Design review of a nanobody against a DUF3788 family protein

The target is a DUF3788 family protein from Opitutae.

Target sequence: MPENAFVNCPVPPTEAGVAVALGSAKFVWDEFRATLVREKIADSQVWKTHSPKWGWSLRMLKKKRTIVWLSPGRGEFAALFILGARAVAAARAAKLPRAVVAALDGAPKYPEGTGLRLVVKSPRSLRALRQLATIKAAN

Starting nanobody, numbered sequentially along the chain rather than by an antibody scheme: EVQLVESGGGVVQPGGSLRLSCVASRILDRGRGMAWYRQTPGNQRDWLATITSDGTTFYADSVKGRFTVSRDNAKNTVYLQMNSLRPEDTALYYCRDSTGDYWGQGTLVTVSS

The two are predicted to dock like this:
Amino acid sequence: MPENAFVNCPVPPTEAGVAVALGSAKFVWDEFRATLVREKIADSQVWKTHSPKWGWSLRMLKKKRTIVWLSPGRGEFAALFILGARAVAAARAAKLPRAVVAALDGAPKYPEGTGLRLVVKSPRSLRALRQLATIKAAN
Amino acid sequence: EVQLVESGGGVVQPGGSLRLSCVASRILDRGRGMAWYRQTPGNQRDWLATITSDGTTFYADSVKGRFTVSRDNAKNTVYLQMNSLRPEDTALYYCRDSTGDYWGQGTLVTVSS
């Protein structure tokens, strides 16, 4: 599991700090967030941490609803979608890559939903991320 | 499949300027996200700048204030204006878009002291 790059950080990550951590993945981070805003899937973002040793994650929101958590690592980031039953069914009905469907099958189940976590390194992931964010927003 | 072709590289003295171009092989939707990278031998490609699909720009600290990314949608082209060039800017420069999943040949910039 990639580790969060901002463990034991007392303040939220800066844009410069995120750029250093993400390296080549910075473009995908920038473009995915821009896509969510442009398509009105998200309207705000806030950095959150549960504790220093878990690190910081960027929460992308539509009104008060979390669409996706973005956790910066080194050279990559993780996107965590918490999907309710309707969203899981919609994701299975969509034409998502087999690797994404496999991740959904193995995803842990919590009282608040299924925790689909994807490791993101390249622009090739953008289509699936957009599809999942759209599914989450609609369900 | 869209192919991106980098151009505009060359040899310049320290303090000089160059403008790199990134031209897409097909007409692209306006506002596509694009990014510039560079690579020296034996190292990973370093991210330098993004222009997002909504036109927001981001820069690595190493180039902020010296490099400017811009887009001309009419020409299907993204530019990197590089000013105040330094020997450490010597590298092979690449562009990438939101649909790309491979790297082109790049364009070489040499800043010789």

All structures and binding outcomes here are computed predictions, and none has been tested by experiment.

It seems that G31F, placed in the starting design, is unfavorable to predicted binding. The binder's G31, in CDR1, only grazes the target's R38, whereas phenylalanine rests against it. The added contact brings no benefit, perhaps because this pose accommodates a flexible glycine more easily than a bulky ring. The starting design remains the template, the best design so far and the base for the next swap.

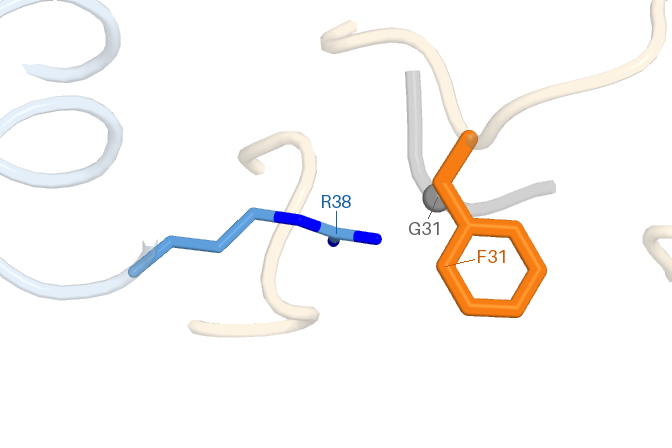
G31F beside the target's R38, with the old side chain in gray, the new one in orange and target residues in blue. In every panel, a dashed line is a polar contact in that particular model; the text counts only contacts that most of the models share.

With G100K applied, predicted binding is sharply reduced. The binder's G100, in CDR3, brushes the target's P123, and the lysine mutant cannot be placed reliably on the target. So light a contact explains little, though the loop may need a backbone shape that glycine adopts most easily.

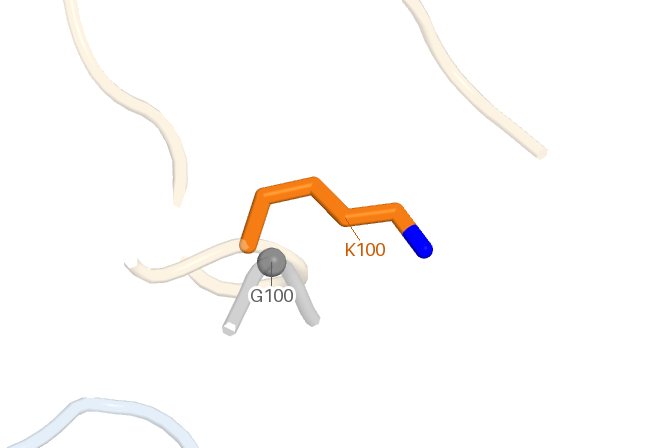
G100K, with no target residue near enough to draw.

Predicted affinity for T52P is severely compromised. The binder's T52, in CDR2, lies against the target's D30 and A34, and with proline there the model finds no convincing arrangement. The site may need threonine's particular size and polarity, and proline also restricts the backbone.

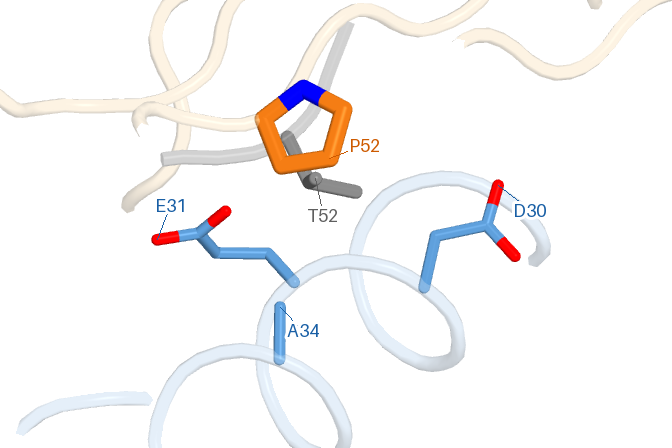
T52P laid onto the template's pose, with the target's D30, E31 and A34.

Judged against the template, the M34I mutant's modelled hold on the target is much looser. This CDR1 residue of the binder skims the target's F27 as either methionine or isoleucine, so the contacts do not account for the loss. The position usually faces a nanobody's core, where a branched side chain could disturb the support for the loop.

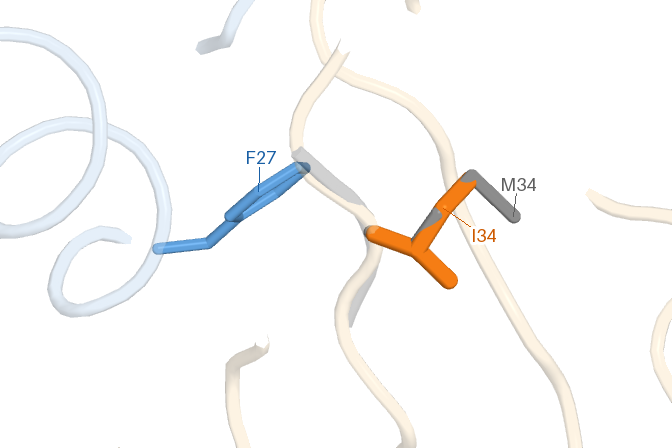
M34I near the target's F27.

When it comes to T50V, computed binding gets far worse. The binder's T50, in CDR2, sits against the target's F27 and D30 and makes a hydrogen bond to D30. The mutant has no dependable placement. Valine has nearly the same shape as threonine but lacks the hydroxyl, which suggests that the target's carboxylate needs a polar partner here.

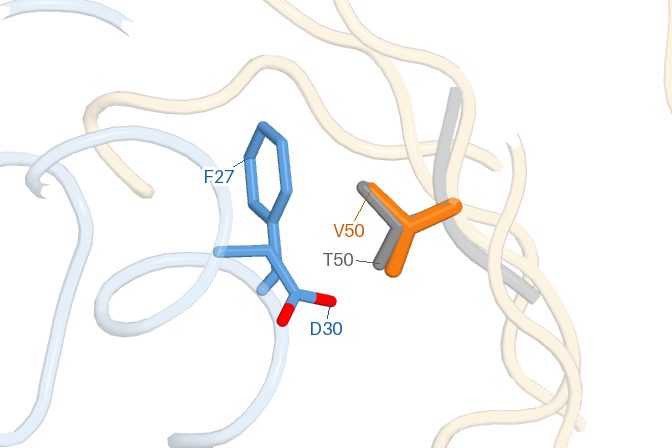
T50V laid onto the template's pose, with the target's F27 and D30.

With T56D, the predicted association seems to deteriorate badly. The binder's T56, in CDR2, has no lasting contact with the target, yet the aspartate mutant leaves the docking uncertain. No lost contact explains this. One possibility is that extra negative charge is unwelcome on a loop facing the target's D30 and E31.

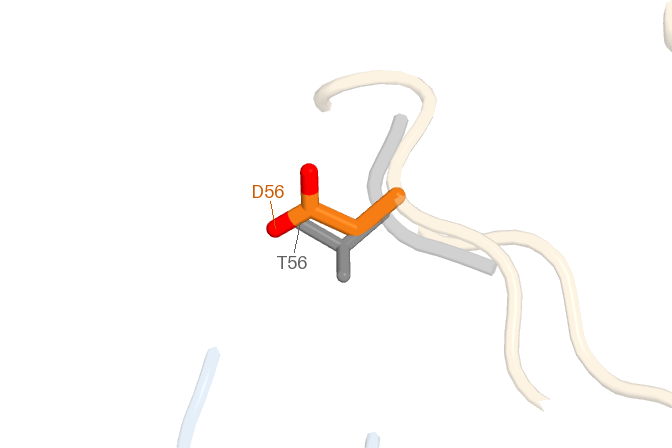
T56D laid onto the template's pose, with no target residue near enough to draw.

The D97G swap appears highly unfavorable to modelled binding. The binder's D97, in CDR3, only just reaches the target's F27 and P123, and the glycine mutant settles into no trustworthy complex. The aspartate may matter more for holding this short loop in shape than for touching the target.

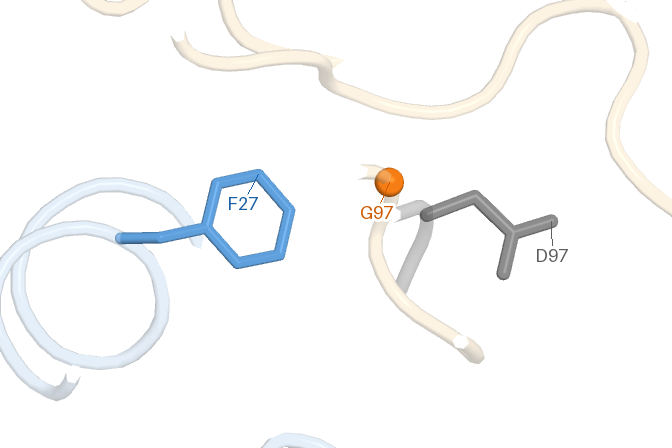
D97G near the target's F27.

With T56Y applied, binding is predicted to be enhanced. Where the binder's threonine had no stable partner, tyrosine lies across the target's A34, V37 and R38. A broad aromatic ring plausibly suits this stretch of helix, covering the small nonpolar side chains and the long stem of the arginine.

The pose also shifts. The binder's framework W47 gains contact with the target's E15 and A16, and the binder's T52 meets the target's E31. Meanwhile, the binder's Y37 loses both its packing and its backbone hydrogen bond with the target's S24, and the binder's T50 leaves the target's F27. The gain may therefore come from the new seating as well as from the ring. The T56Y mutant becomes the template.

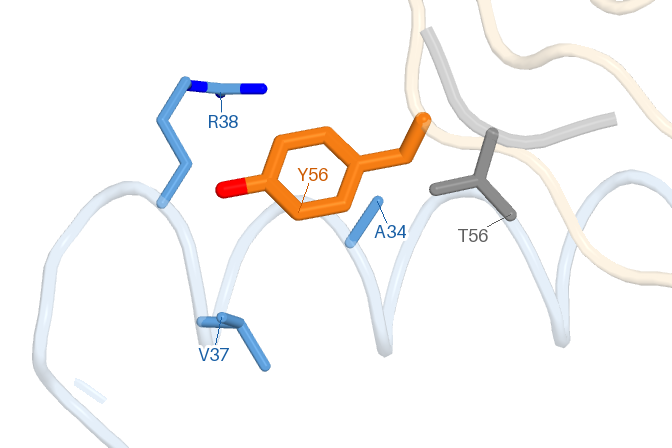
T56Y with the target's A34, V37 and R38.

Predicted affinity for G31F, now tried on the T56Y template, is essentially unaltered. In this pose the binder's G31 grazes the target's E31, and phenylalanine finds no consistent partner. The swap that was costly earlier is tolerated here, possibly because the ring no longer meets the target's R38. It offers no clear gain and is not carried forward.

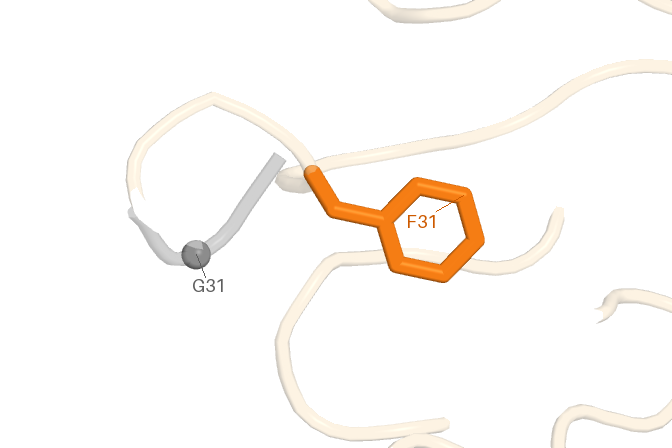
G31F with the old binder laid onto the new pose, and no target residue near enough to draw.

Compared with the template, the Y56L mutant's computed hold is looser. Leucine at this binder position keeps the contact with the target's A34 but gives up those that tyrosine makes with V37 and R38. Nonpolar character alone seems insufficient, and the reach and flat face of the ring probably matter. Tyrosine stays.

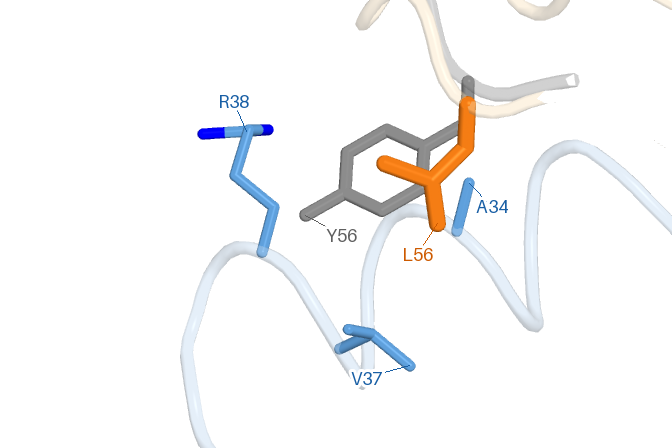
Y56L with the target's A34, V37 and R38.

As for G33A, predicted binding gets much worse. The binder's G33, in CDR1, lightly touches the target's F27 and E31, and adding only a methyl group leaves the model without a credible complex. There may be no room for a side chain, or the backbone may need glycine's freedom.

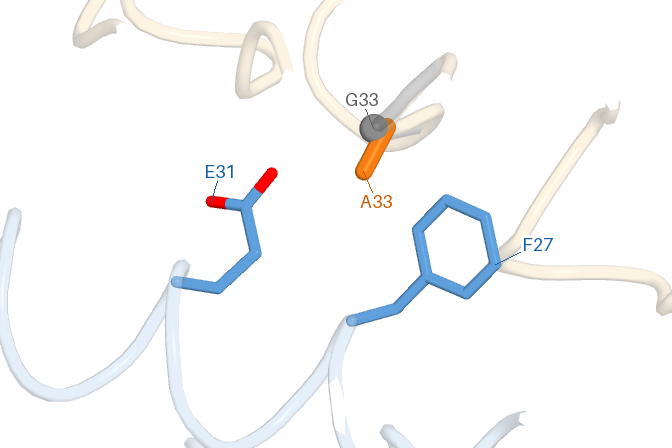
G33A laid onto the template's pose, with the target's F27 and E31.

With F58N, the modelled association seems to deteriorate greatly. The binder's F58, in CDR2, presses against the target's D30 and R33, while the asparagine mutant cannot be positioned with confidence. Although both partners are charged, a small polar side chain is no substitute, so the broad surface of the ring is likely what counts.

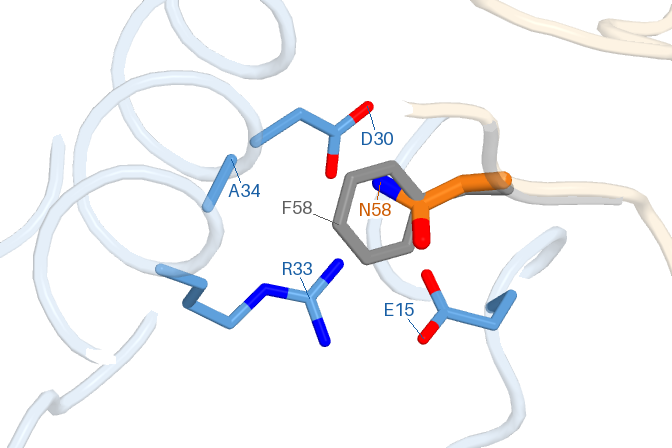
F58N laid onto the template's pose, with the target's E15, D30, R33 and A34.

It seems that A35D is strongly unfavorable to predicted binding. The binder's A35, in CDR1, nestles against the target's F27, and the aspartate mutant yields no reliable docking. Burying a carboxylate against a phenyl ring would strip it of water with nothing to compensate, so a small nonpolar residue looks the better match.

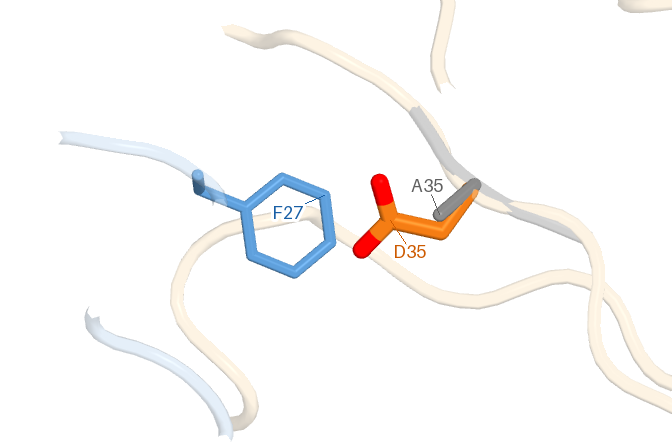
A35D laid onto the template's pose, with the target's F27.

With G33S applied, expected binding is drastically reduced. Serine replaces the binder's glycine beside the target's F27 and E31, and the placement becomes uncertain, as it does with alanine. A hydroxyl that could bond to the glutamate does not rescue it, which strengthens the inference that even a small side chain is too much here.

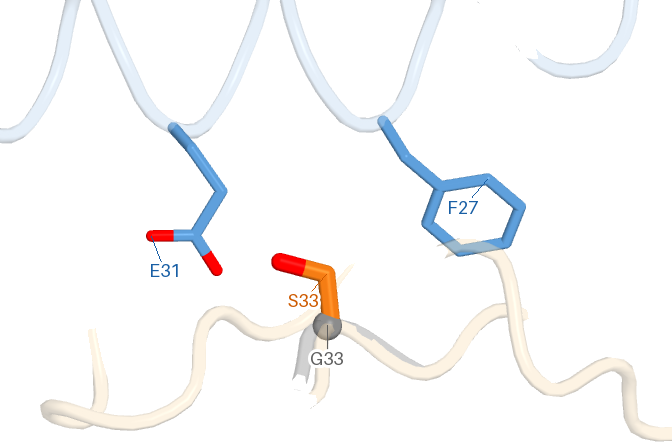
G33S laid onto the template's pose, with the target's F27 and E31.

Predicted affinity for D101K is improved. In the starting design the binder's D101, in CDR3, forms a salt bridge with the target's R124, but that pairing is absent from the current template. Neither aspartate nor lysine now keeps a contact with the target, so direct contacts do not explain the gain. The charge reversal might suit the target's acidic residues at longer range, or alter how the loop sits. The template becomes T56Y+D101K.

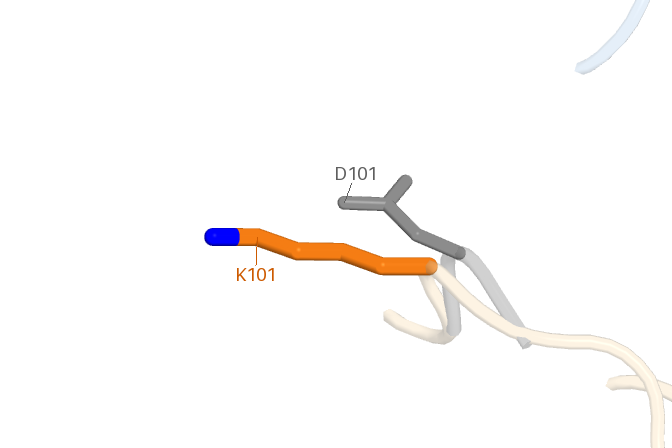
D101K, with no target residue near enough to draw.

Against this template, the F58K mutant's predicted hold is far looser. The binder loses the ring that rests on the target's D30 and R33, and no well-supported complex emerges. Lysine could in principle pair with D30, but it would also bring positive charge close to R33. Together with the asparagine result, this points to a need for a flat, uncharged surface.

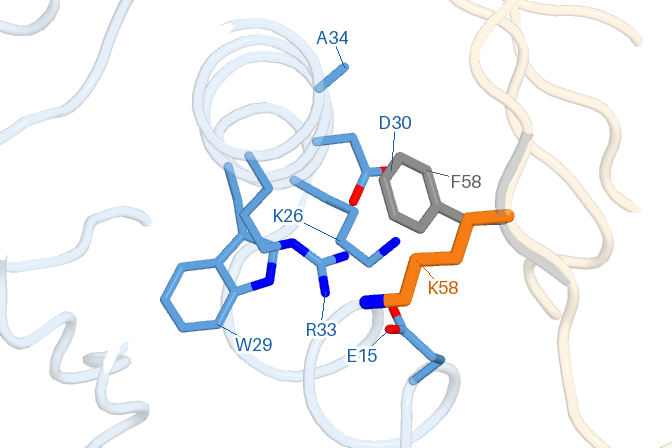
F58K laid onto the template's pose, with the target's E15, K26, W29, D30, R33 and A34.

When it comes to T52I, modelled binding gets much worse. The binder's T52 fits against the target's D30, E31 and A34, and the isoleucine mutant has no dependable orientation. Isoleucine keeps threonine's branching but is larger and wholly nonpolar. Since proline also fares badly, this partly acidic site appears to favor a compact, polar residue.

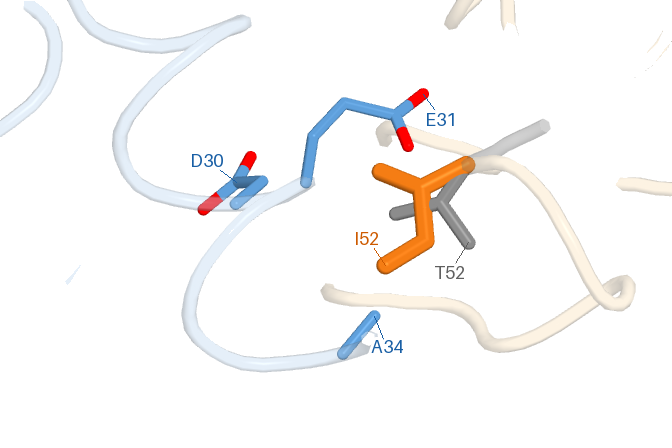
T52I laid onto the template's pose, with the target's D30, E31 and A34.

The best design overall is T56Y+D101K. Its predicted binding is far better than that of the starting nanobody, and its interface is modelled with confidence.

Final sequence: EVQLVESGGGVVQPGGSLRLSCVASRILDRGRGMAWYRQTPGNQRDWLATITSDGYTFYADSVKGRFTVSRDNAKNTVYLQMNSLRPEDTALYYCRDSTGKYWGQGTLVTVSS

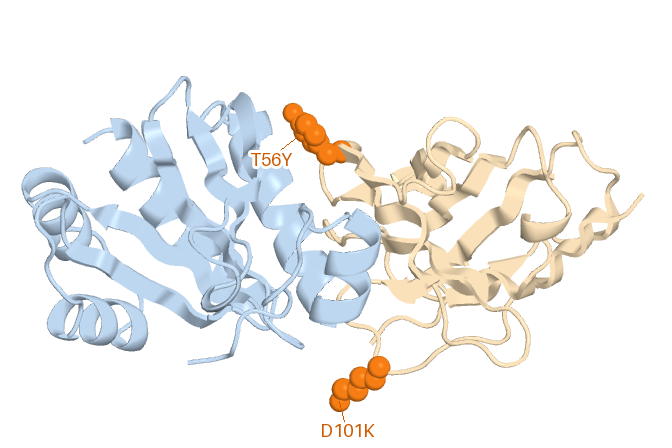
The whole final complex, with the target in pale blue, the binder in pale orange and the side chains that differ from the start as orange spheres.

The predictions favor a binder that covers the target's helical surface from K26 to R38, together with neighboring E15, A16 and A19, relying heavily on CDR2. Aromatic side chains supply broad contact. The binder's Y56 spans the target's A34, V37 and R38, and its F58 covers the target's D30 and R33. Its framework W47, never swapped, lies against the target's E15, A16, A19 and K26.

At the target's acidic center, the models favor small polar partners. The binder's T50 hydrogen bonds to the target's D30, and its T52 fits against D30, E31 and A34. The target's E31 takes hydrogen bonds from the binder's S53 and from the backbones of the binder's S53 and G33. The binder's D54 forms a salt bridge with the target's R38, although it also sits near the like charge of E31. The target's F27 is met by the binder's small A35 and S98. The roles of S53, D54 and S98 rest on modelled contacts alone, since none is swapped.

On the binder, the predictions argue against adding a side chain at G33, putting acid at A35 or position 56, making T50 or T52 nonpolar, and giving up the rings at 56 and 58. They also favor keeping M34, D97 and G100, whose swaps are costly despite their faint contacts, and they show no benefit from phenylalanine at 31. Lysine is preferred to aspartate at 101 once Y56 is in place, for reasons the contacts leave open.